The target is the energy transducer TonB from Nitrospira, possibly a single domain of it: MPSIRESIRLVNRPTPRAREAIVSRILHADYGWLAEMLFAKVEQSKRYPTFAKSRRWQGNVMLQAVIHEDGSISDITIVTPSGHSILDLDAVALLEQASPVQLKYPLGQSHVVVHIPIGYRLE

The starting binder is a nanobody, numbered here sequentially along its chain: QVQLQESGGGLVQAGGSLRLSCAASGNLSSNSIMGWYRQAPGKEREFVAGITRRLSRYADSVKGRFTISRDNAKNTVYLQMNSLKPEDTAVYYCAAYDPDLGVDYWGQGTQVTVSS

Modelled complex:
Amino acid sequence: MPSIRESIRLVNRPTPRAREAIVSRILHADYGWLAEMLFAKVEQSKRYPTFAKSRRWQGNVMLQAVIHEDGSISDITIVTPSGHSILDLDAVALLEQASPVQLKYPLGQSHVVVHIPIGYRLE
Amino acid sequence: QVQLQESGGGLVQAGGSLRLSCAASGNLSSNSIMGWYRQAPGKEREFVAGITRRLSRYADSVKGRFTISRDNAKNTVYLQMNSLKPEDTAVYYCAAYDPDLGVDYWGQGTQVTVSS
Repeated sequence: MPSIRESIRLVNRPTPRAREAIVSRILHADYGWLAEMLFAKVEQSKRYPTFAKSRRWQGNVMLQAVIHEDGSISDITIVTPSGHSILDLDAVALLEQASPVQLKYPLGQSHVVVHIPIGYRLE
Repeated sequence: QVQLQESGGGLVQAGGSLRLSCAASGNLSSNSIMGWYRQAPGKEREFVAGITRRLSRYADSVKGRFTISRDNAKNTVYLQMNSLKPEDTAVYYCAAYDPDLGVDYWGQGTQVTVSS
């Protein structure tokens, strides 16, 4: 007698092509909601580093990160540095601290690469 | 309250090496950024190297010669300085920055002198 487990595992699984189409739709969909969520989380915690403020250093950092289905963040890199390493490192540390995030929607795959802009401006 | 204590400075000939250490005492957050700055006479204090939990950055003038590393269990950061040049002569300051509190901590500095 075949086991119930073997019968169940064969039922209702999408074909490999159907899975690829679903993943392709999500990959081509705008992950802007994820980048905005990470940006907002970083901005809530962001403080101007005191040494940079005293030197009146400003700039924009563009980070890249890998977001996993469990909300963990890995492989953070600086795509466009701000011109001041202390600002770049501050941005990286804030994004590291944001891990894990609670995802608003499923990713539809094991991970997604996102870009997150972080700005440092003095008034 | 956090205090930073540097060690490992001294006099070295050009081409030589030194290893600086900086131990943090007190309740330094694991999210803190640690790093090294230097100040030569008559110049402004400049960034040398910094490290987050996982990522490090270097000033262009030291890339490939200096390596920053961190032992989180000991709250200690190290700066391995190789291929030293007379231009590296400065007081080296350890710094820690807590991004959650927005607070800097600075060591007293250690002199590094590179003779030709």

The site is mostly helical. It includes the target's S85, I86, L89, D90, V92, A93, L94, E96 and Q97, a stretch from S45 to R55, and the nearby I76 and I78. The nanobody meets it with all three CDR loops and part of its framework. Each step mutates the reference, meaning the best design so far. All structures and binding effects here are computed rather than measured, and may be mistaken.

## Step 1: CDR2 and CDR3

Is R53→P + L101→F a help, a hindrance or neither? A major hindrance, by prediction.

The binder's R53 hydrogen-bonds with the target's E96, partly through its backbone, while binder L101 only grazes target R47. The variant cannot be placed reliably on the target. Proline has no backbone NH to donate and may distort CDR2, but the phenylalanine could also be responsible.

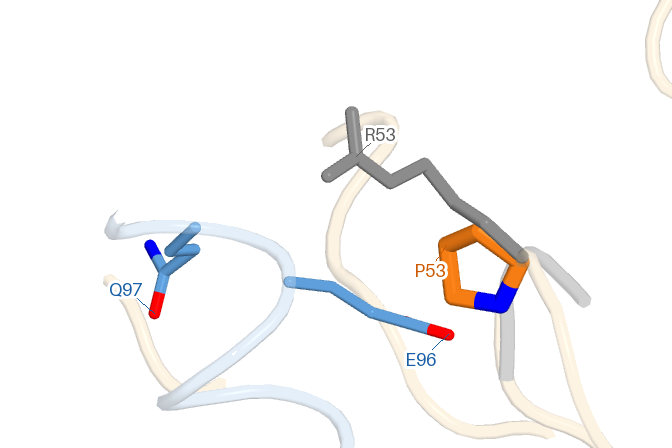
R53→P beside the target's E96 and Q97, with the old side chain gray, the new one orange and target residues blue. These views use one predicted model apiece and draw its polar contacts as dashes; the text follows the consensus of the predictions, so the two can differ.

## Step 2: CDR1

Were the binder to carry S30→R, how would it fare? Likely on par with the reference.

Neither serine nor arginine makes lasting contact with the target from here, so the added length and charge seem to find no partner.

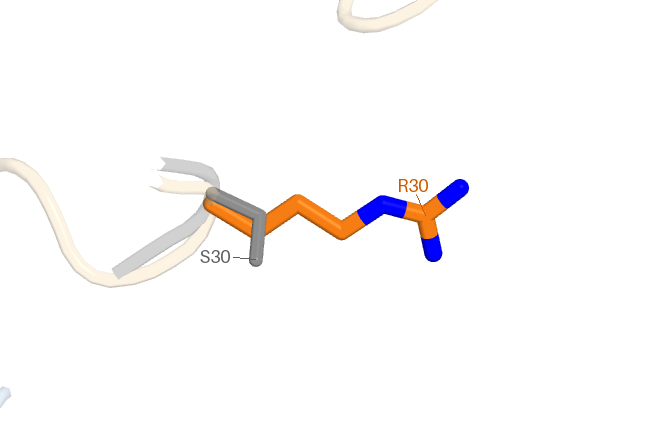
S30→R, with no target residue near enough to draw.

## Step 3: CDR3

What is the expected effect of P99→V? It is expected to enhance binding, and this variant becomes the reference.

Like the proline, valine rests against the target's L94, a suitable neighbor for a nonpolar side chain. The binder's Y97 meanwhile loses its hydrogen bond to the backbone of target R47. These contacts do not explain the gain; removing the proline ring may let the loop settle more comfortably.

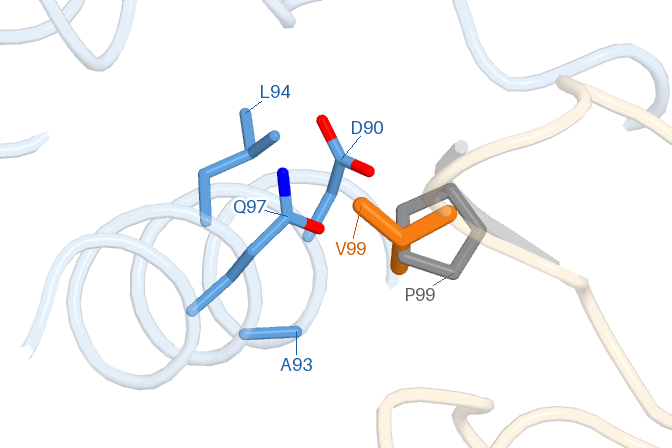
P99→V with the target's D90, A93, L94 and Q97.

## Step 4: CDR1

Is the binder improved by I33→L? It appears not; predicted binding worsens sharply.

Isoleucine lies across the target's L89, D90 and A93, whereas leucine reaches only L89. New hydrogen bonds from binder Y97 to the target's R47 backbone and from binder D104 to target T50 do not compensate. The two side chains are equal in size, so isoleucine's branch near the backbone probably provides the fit against this helix.

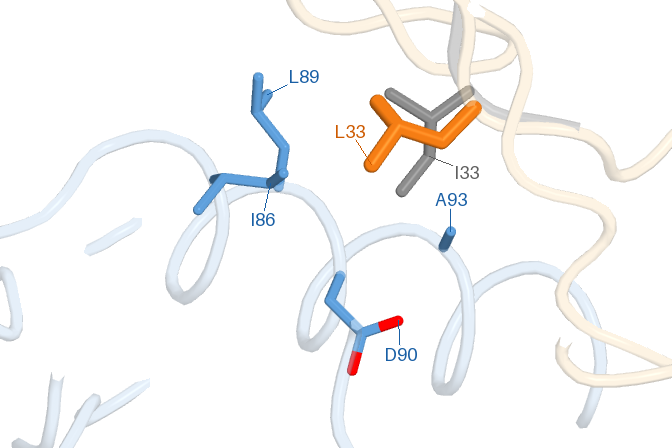
I33→L with the target's I86, L89, D90 and A93.

## Step 5: CDR2 and CDR3

What is the verdict on G50→A + D104→T? A large predicted hindrance.

Threonine turns the binder's simple contact with target T50 into hydrogen bonding, and alanine, like glycine, just brushes target L89. Binder I33 gains the target's I86, but binder F47 loses target L89, and binder T52 loses target V92 and its hydrogen bond to E96. Even a methyl group at position 50 may unsettle these neighbors, though neither mutation is tested alone.

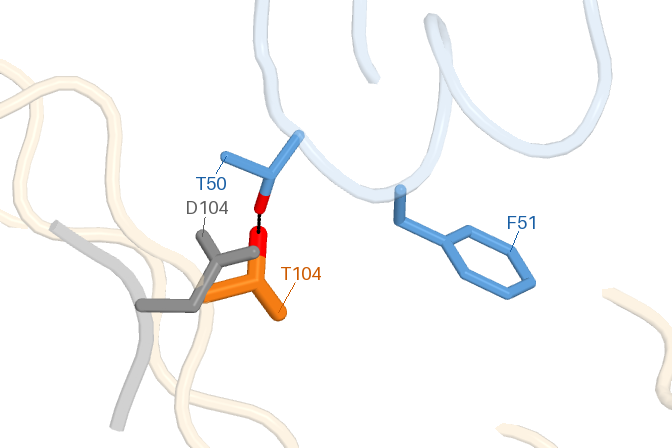
D104→T with the target's T50 and F51.

## Step 6: CDR2 and CDR3

How would a binder carrying R54→N + Y97→K fare? Likely better than the reference, which it now replaces.

Tyrosine lay against the target's P49; lysine instead forms a salt bridge with target D90 and hydrogen-bonds to the R47 backbone. Asparagine gives up arginine's bond to the target's I73 backbone, but keeps the backbone bond to E96 and adds a side-chain one. Binder D104 now hydrogen-bonds to target T50 and binder V99 reaches target A93, while binder D100 loses its bond to target R47.

Both new residues plausibly suit the acidic groups they face, so the credit cannot be divided.

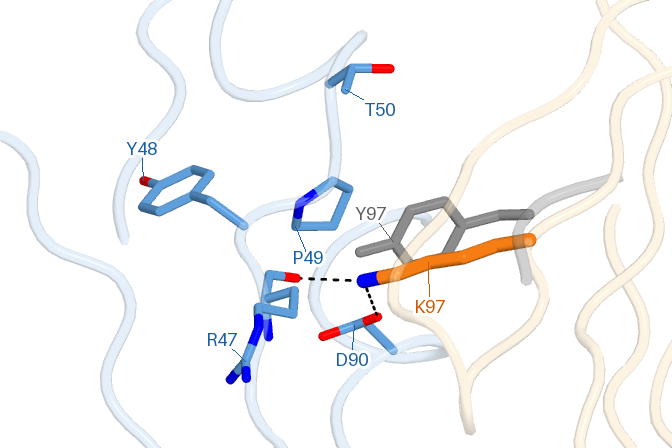
Y97→K with the target's R47, Y48, P49, T50 and D90.

## Step 7: CDR1

In short, what should S30→R + N31→S do to binding? They are expected to have little effect.

The binder's position 30 stays out of contact, and serine at 31 touches the target's Q97 as asparagine did. Binder V99 slips off target A93 without evident cost. Either small polar residue seems adequate at 31.

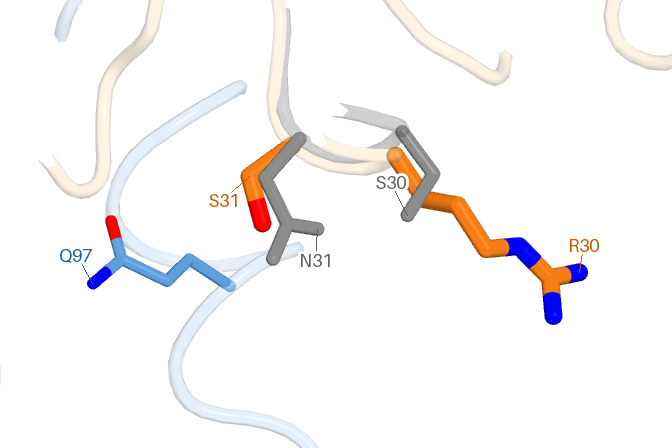
N31→S and S30→R with the target's Q97.

## Step 8: CDR2

Does I51→V + R57→T improve the binder? Apparently not; modelled binding worsens.

The binder's position 51 hardly meets target L89 with either residue. Arginine at 57 spans the target's I78 and L89, but threonine keeps only L89. Binder Y37 and F47 also lose target I86, and binder V99 loses target A93. Arginine's long aliphatic stem may serve as a hydrophobic cover here, although the valine could share the blame.

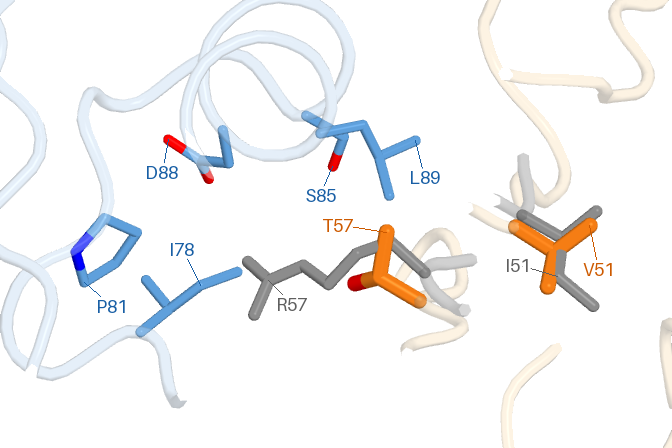
R57→T and I51→V with the target's I78, P81, S85, D88 and L89.

## Step 9: CDR2

Does G50→N + R57→I help, hinder or neither? It is predicted to hinder greatly.

No dependable complex emerges, so the new contacts are unknown. In the reference, binder G50 sits beside target L89 and binder R57 covers target I78 and L89. Asparagine may crowd the first spot, and isoleucine may lack the reach for the second.

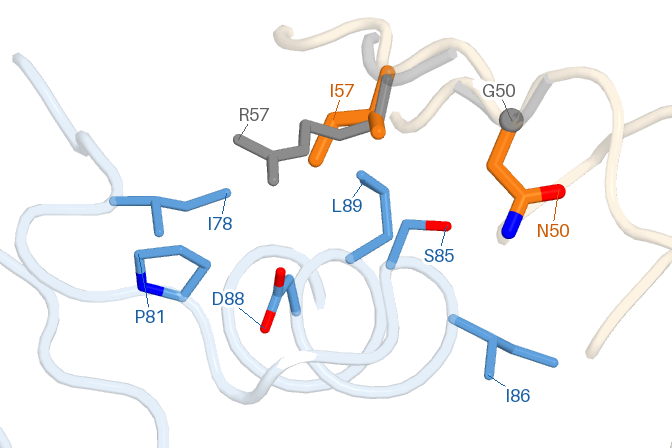
R57→I and G50→N with the target's I78, P81, S85, I86, D88 and L89.

## Step 10: CDR1

Were the current reference given S30→R alone, how would it fare? Likely about the same.

Even with the mutations carried forward in CDR2 and CDR3, neither residue at the binder's position 30 holds on to the target.

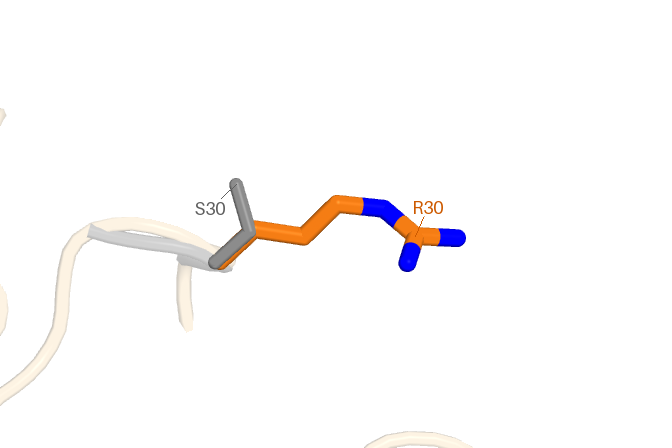
S30→R, with no target residue within drawing range.

## Step 11: CDR2

What effect is expected from T52→G + L55→N? Binding is expected to diminish greatly.

The binder's T52 nestles against the target's L89, V92 and A93 and hydrogen-bonds to E96; glycine retains only a faint touch of L89. Asparagine at 55 keeps target V92 but loses I78. Binder R57 gains target S85, yet binder Y37 and F47 leave target I86, and F47 also leaves L89. Together the mutations probably strip too much nonpolar surface from a hydrophobic patch.

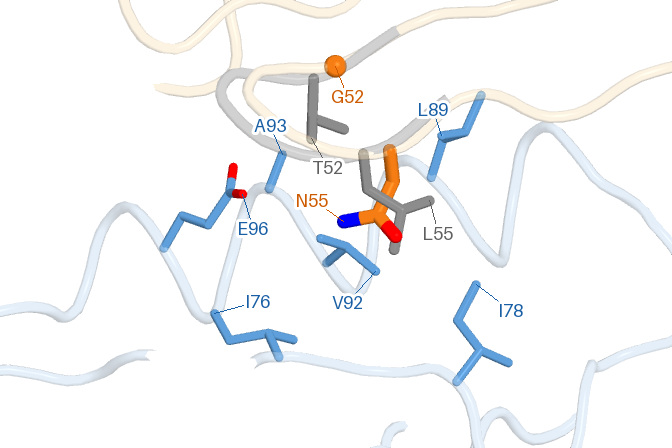
L55→N and T52→G with the target's I76, I78, L89, V92, A93 and E96.

## Step 12: CDR2 and CDR3

Is the binder any better with G50→R + D100→Y? It appears not; predicted binding is far worse.

The variant finds no trustworthy position on the target. Arginine brings bulk and charge next to target L89, and tyrosine replaces the aspartate that hydrogen-bonded to target Q97. Either could be disruptive, though the result fits the earlier setbacks involving binder G50.

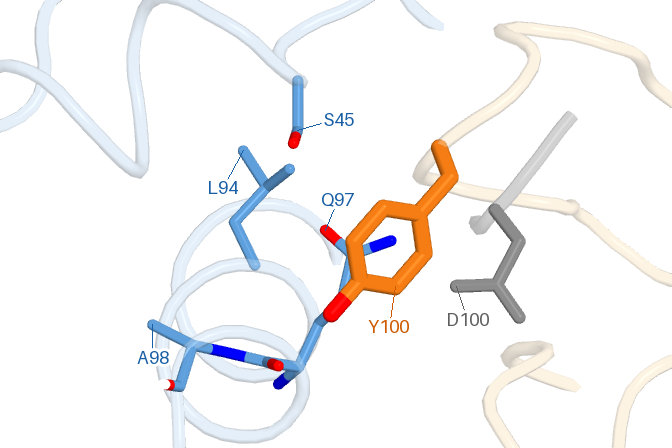
D100→Y, laid onto the earlier design's pose, with the target's S45, L94, Q97 and A98.

## Step 13: CDR2

How should T52→V + R57→S be judged? As a hindrance, in the prediction.

Valine keeps threonine's contacts with the target's L89, V92 and A93, but has no hydroxyl for E96. Binder R53 and N54 lose their backbone bonds to that glutamate, although R53 gains a salt bridge to it. Serine at 57 keeps target L89 and bonds to S85 but loses I78. Contact with target Q97 is lost at binder N31 and tightened at D100.

The threonine hydroxyl may help organize CDR2 around target E96, but its loss cannot be separated from that of the arginine.

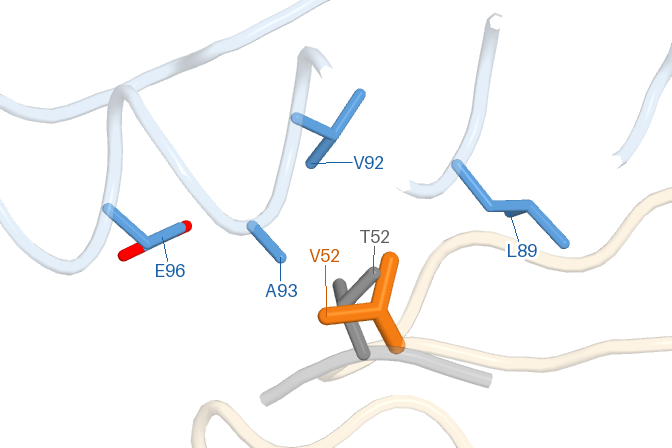
T52→V with the target's L89, V92, A93 and E96.

## Step 14: CDR2

With L55→M + R57→T, how would the binder compare? Likely worse than the reference.

Methionine preserves leucine's contacts with the target's I78 and V92, while threonine at 57 again keeps L89 and misses I78. Binder F47 loses target I86, and binder V99 loses target A93 and L94. Since R57→T is shared with step 8, it is the likelier cause.

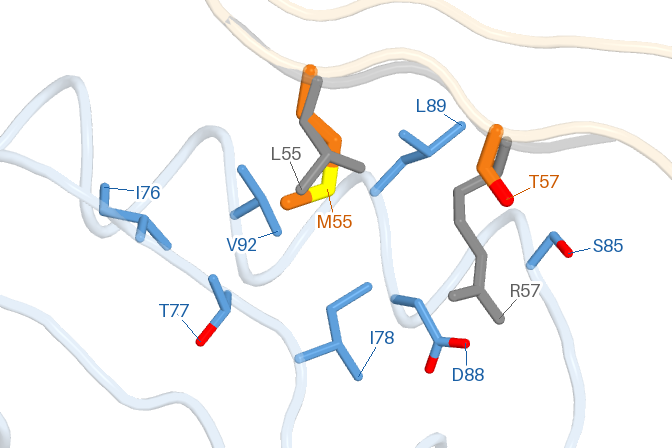
L55→M and R57→T with the target's I76, T77, I78, S85, D88, L89 and V92.

## Step 15: CDR2

What is L55→I expected to do? It is expected to leave binding much as it is.

Isoleucine stays against the target's V92 but loses I78, and binder V99 picks up target Q97. Contact with I78 from this position seems dispensable, perhaps because binder R57 still covers it.

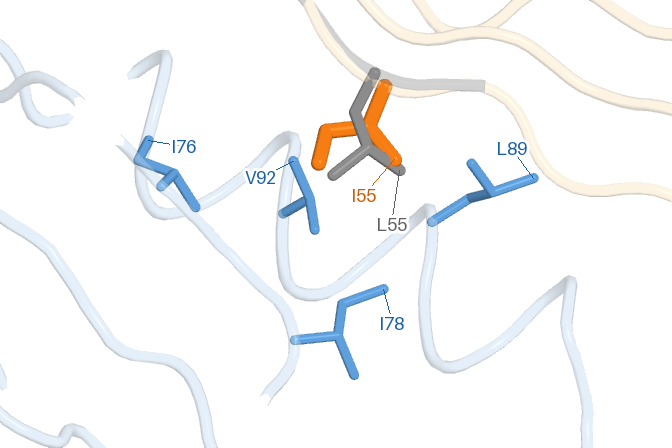
L55→I with the target's I76, I78, L89 and V92.

## Step 16: CDR2

Is this binder improved by R53→N? It appears not; the prediction hardly changes.

Asparagine makes the same backbone hydrogen bond to the target's E96, and binder V99 gains target Q97. The backbone seems to matter more here than the positive charge, which would also fit the result with proline in step 1.

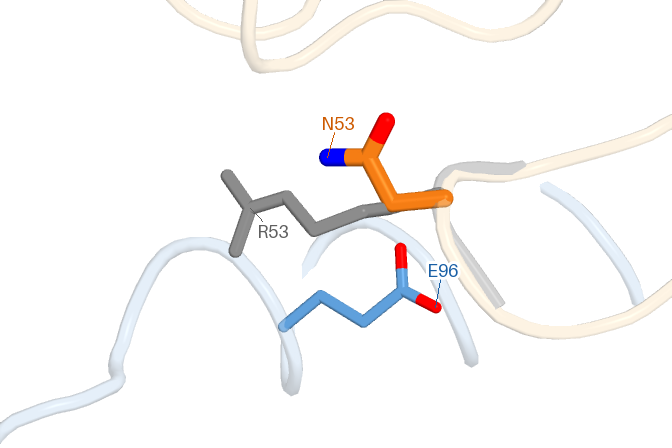
R53→N with the target's E96.

## Step 17: CDR2

Is N54→S a help or a hindrance? Neither, really, as modelled.

Serine reproduces asparagine's contact and its backbone and side-chain hydrogen bonds with the target's E96. Binder T52 loses target A93 at no apparent cost. A small hydrogen-bond donor seems sufficient beside this carboxylate.

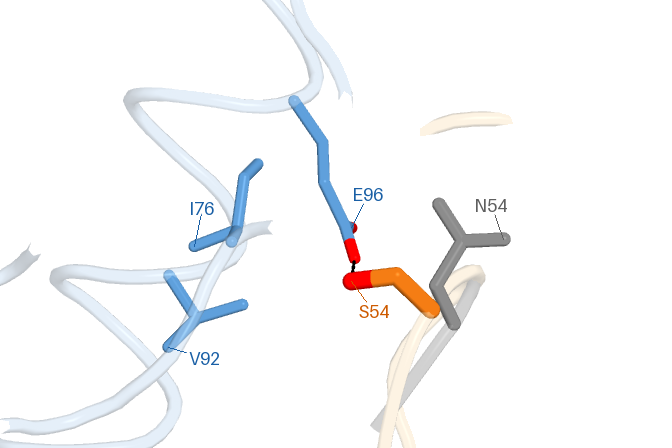
N54→S with the target's I76, V92 and E96.

## Step 18: CDR2 and CDR3

Were the binder to carry G50→V + V99→W, how would it do? Likely far worse than the reference.

Valine at 50 presses on the target's L89, which glycine merely skimmed, and tryptophan adds target Q97 to the A93 and L94 contacts. Binder R57 gains target S85. However, binder I33 and F47 both lose target L89, and binder N54 loses its backbone bond to target E96. The valine may prop the helix away from better partners, though tryptophan's bulk could contribute.

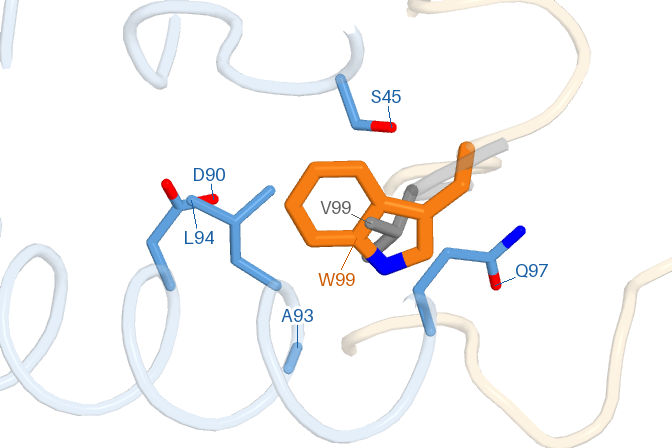
V99→W with the target's S45, D90, A93, L94 and Q97.

## Step 19: CDR1 and CDR2

What is the expected effect of N31→Q + G50→D? It is expected to weaken binding severely.

The modelled complex is too uncertain to yield contacts. Glutamine lengthens a side chain that touched the target's Q97, and aspartate puts a charge beside the hydrophobic target L89. The aspartate is the stronger suspect, given the other variants at 50, but it is not isolated.

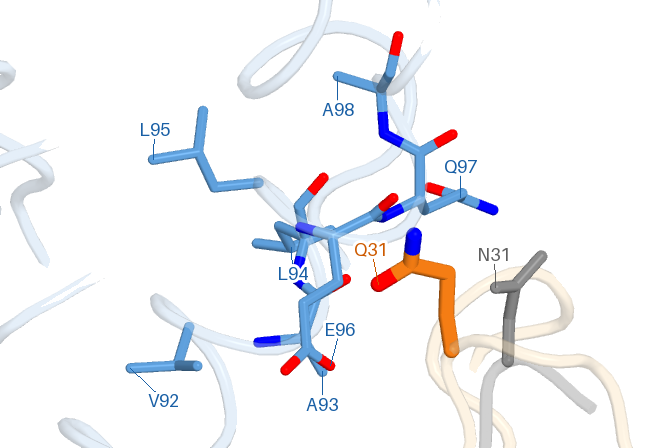
N31→Q, laid onto the earlier design's pose, with the target's V92, A93, L94, L95, E96, Q97 and A98.

## What the target wants

The best design is that of step 6, carrying R54→N + Y97→K + P99→V. It has a confidently modelled interface and is predicted to bind far better than the start.

Its sequence is: QVQLQESGGGLVQAGGSLRLSCAASGNLSSNSIMGWYRQAPGKEREFVAGITRNLSRYADSVKGRFTISRDNAKNTVYLQMNSLKPEDTAVYYCAAKDVDLGVDYWGQGTQVTVSS

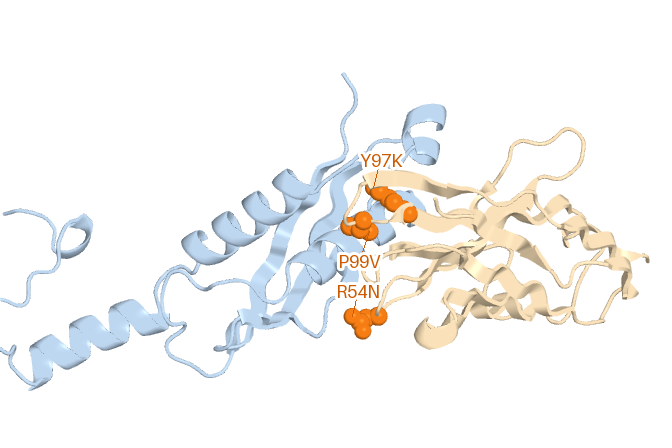
The final complex, with the target pale blue, the binder pale orange and side chains that differ from the start as orange spheres.

The predictions favor a close nonpolar fit around the target's L89, V92 and A93. On the binder, that means isoleucine rather than leucine at 33, threonine at 52, a hydrophobic residue such as leucine or isoleucine at 55, and valine rather than proline at 99, against target L94. They also favor glycine at 50 and the long arginine at 57: every replacement accompanies a loss, though always alongside another mutation.

Around that core, the favored design meets the target's acids with donors. Binder K97 pairs with target D90, while target E96 takes the binder's T52 hydroxyl, the backbone at 53 and 54, and a small polar side chain at 54. Binder D100 and D104 hydrogen-bond to target Q97 and T50. In the framework, left unmutated throughout, Y37, F47 and W106 cover the target's F51 and I86 between them, and E44 pairs with target R55.

The binder's positions 30, 31 and 53 accept some substitutions without predicted gain. The predictions caution against proline at 53, stripping nonpolar surface from CDR2, and adding bulk at 50, even when it creates a new contact.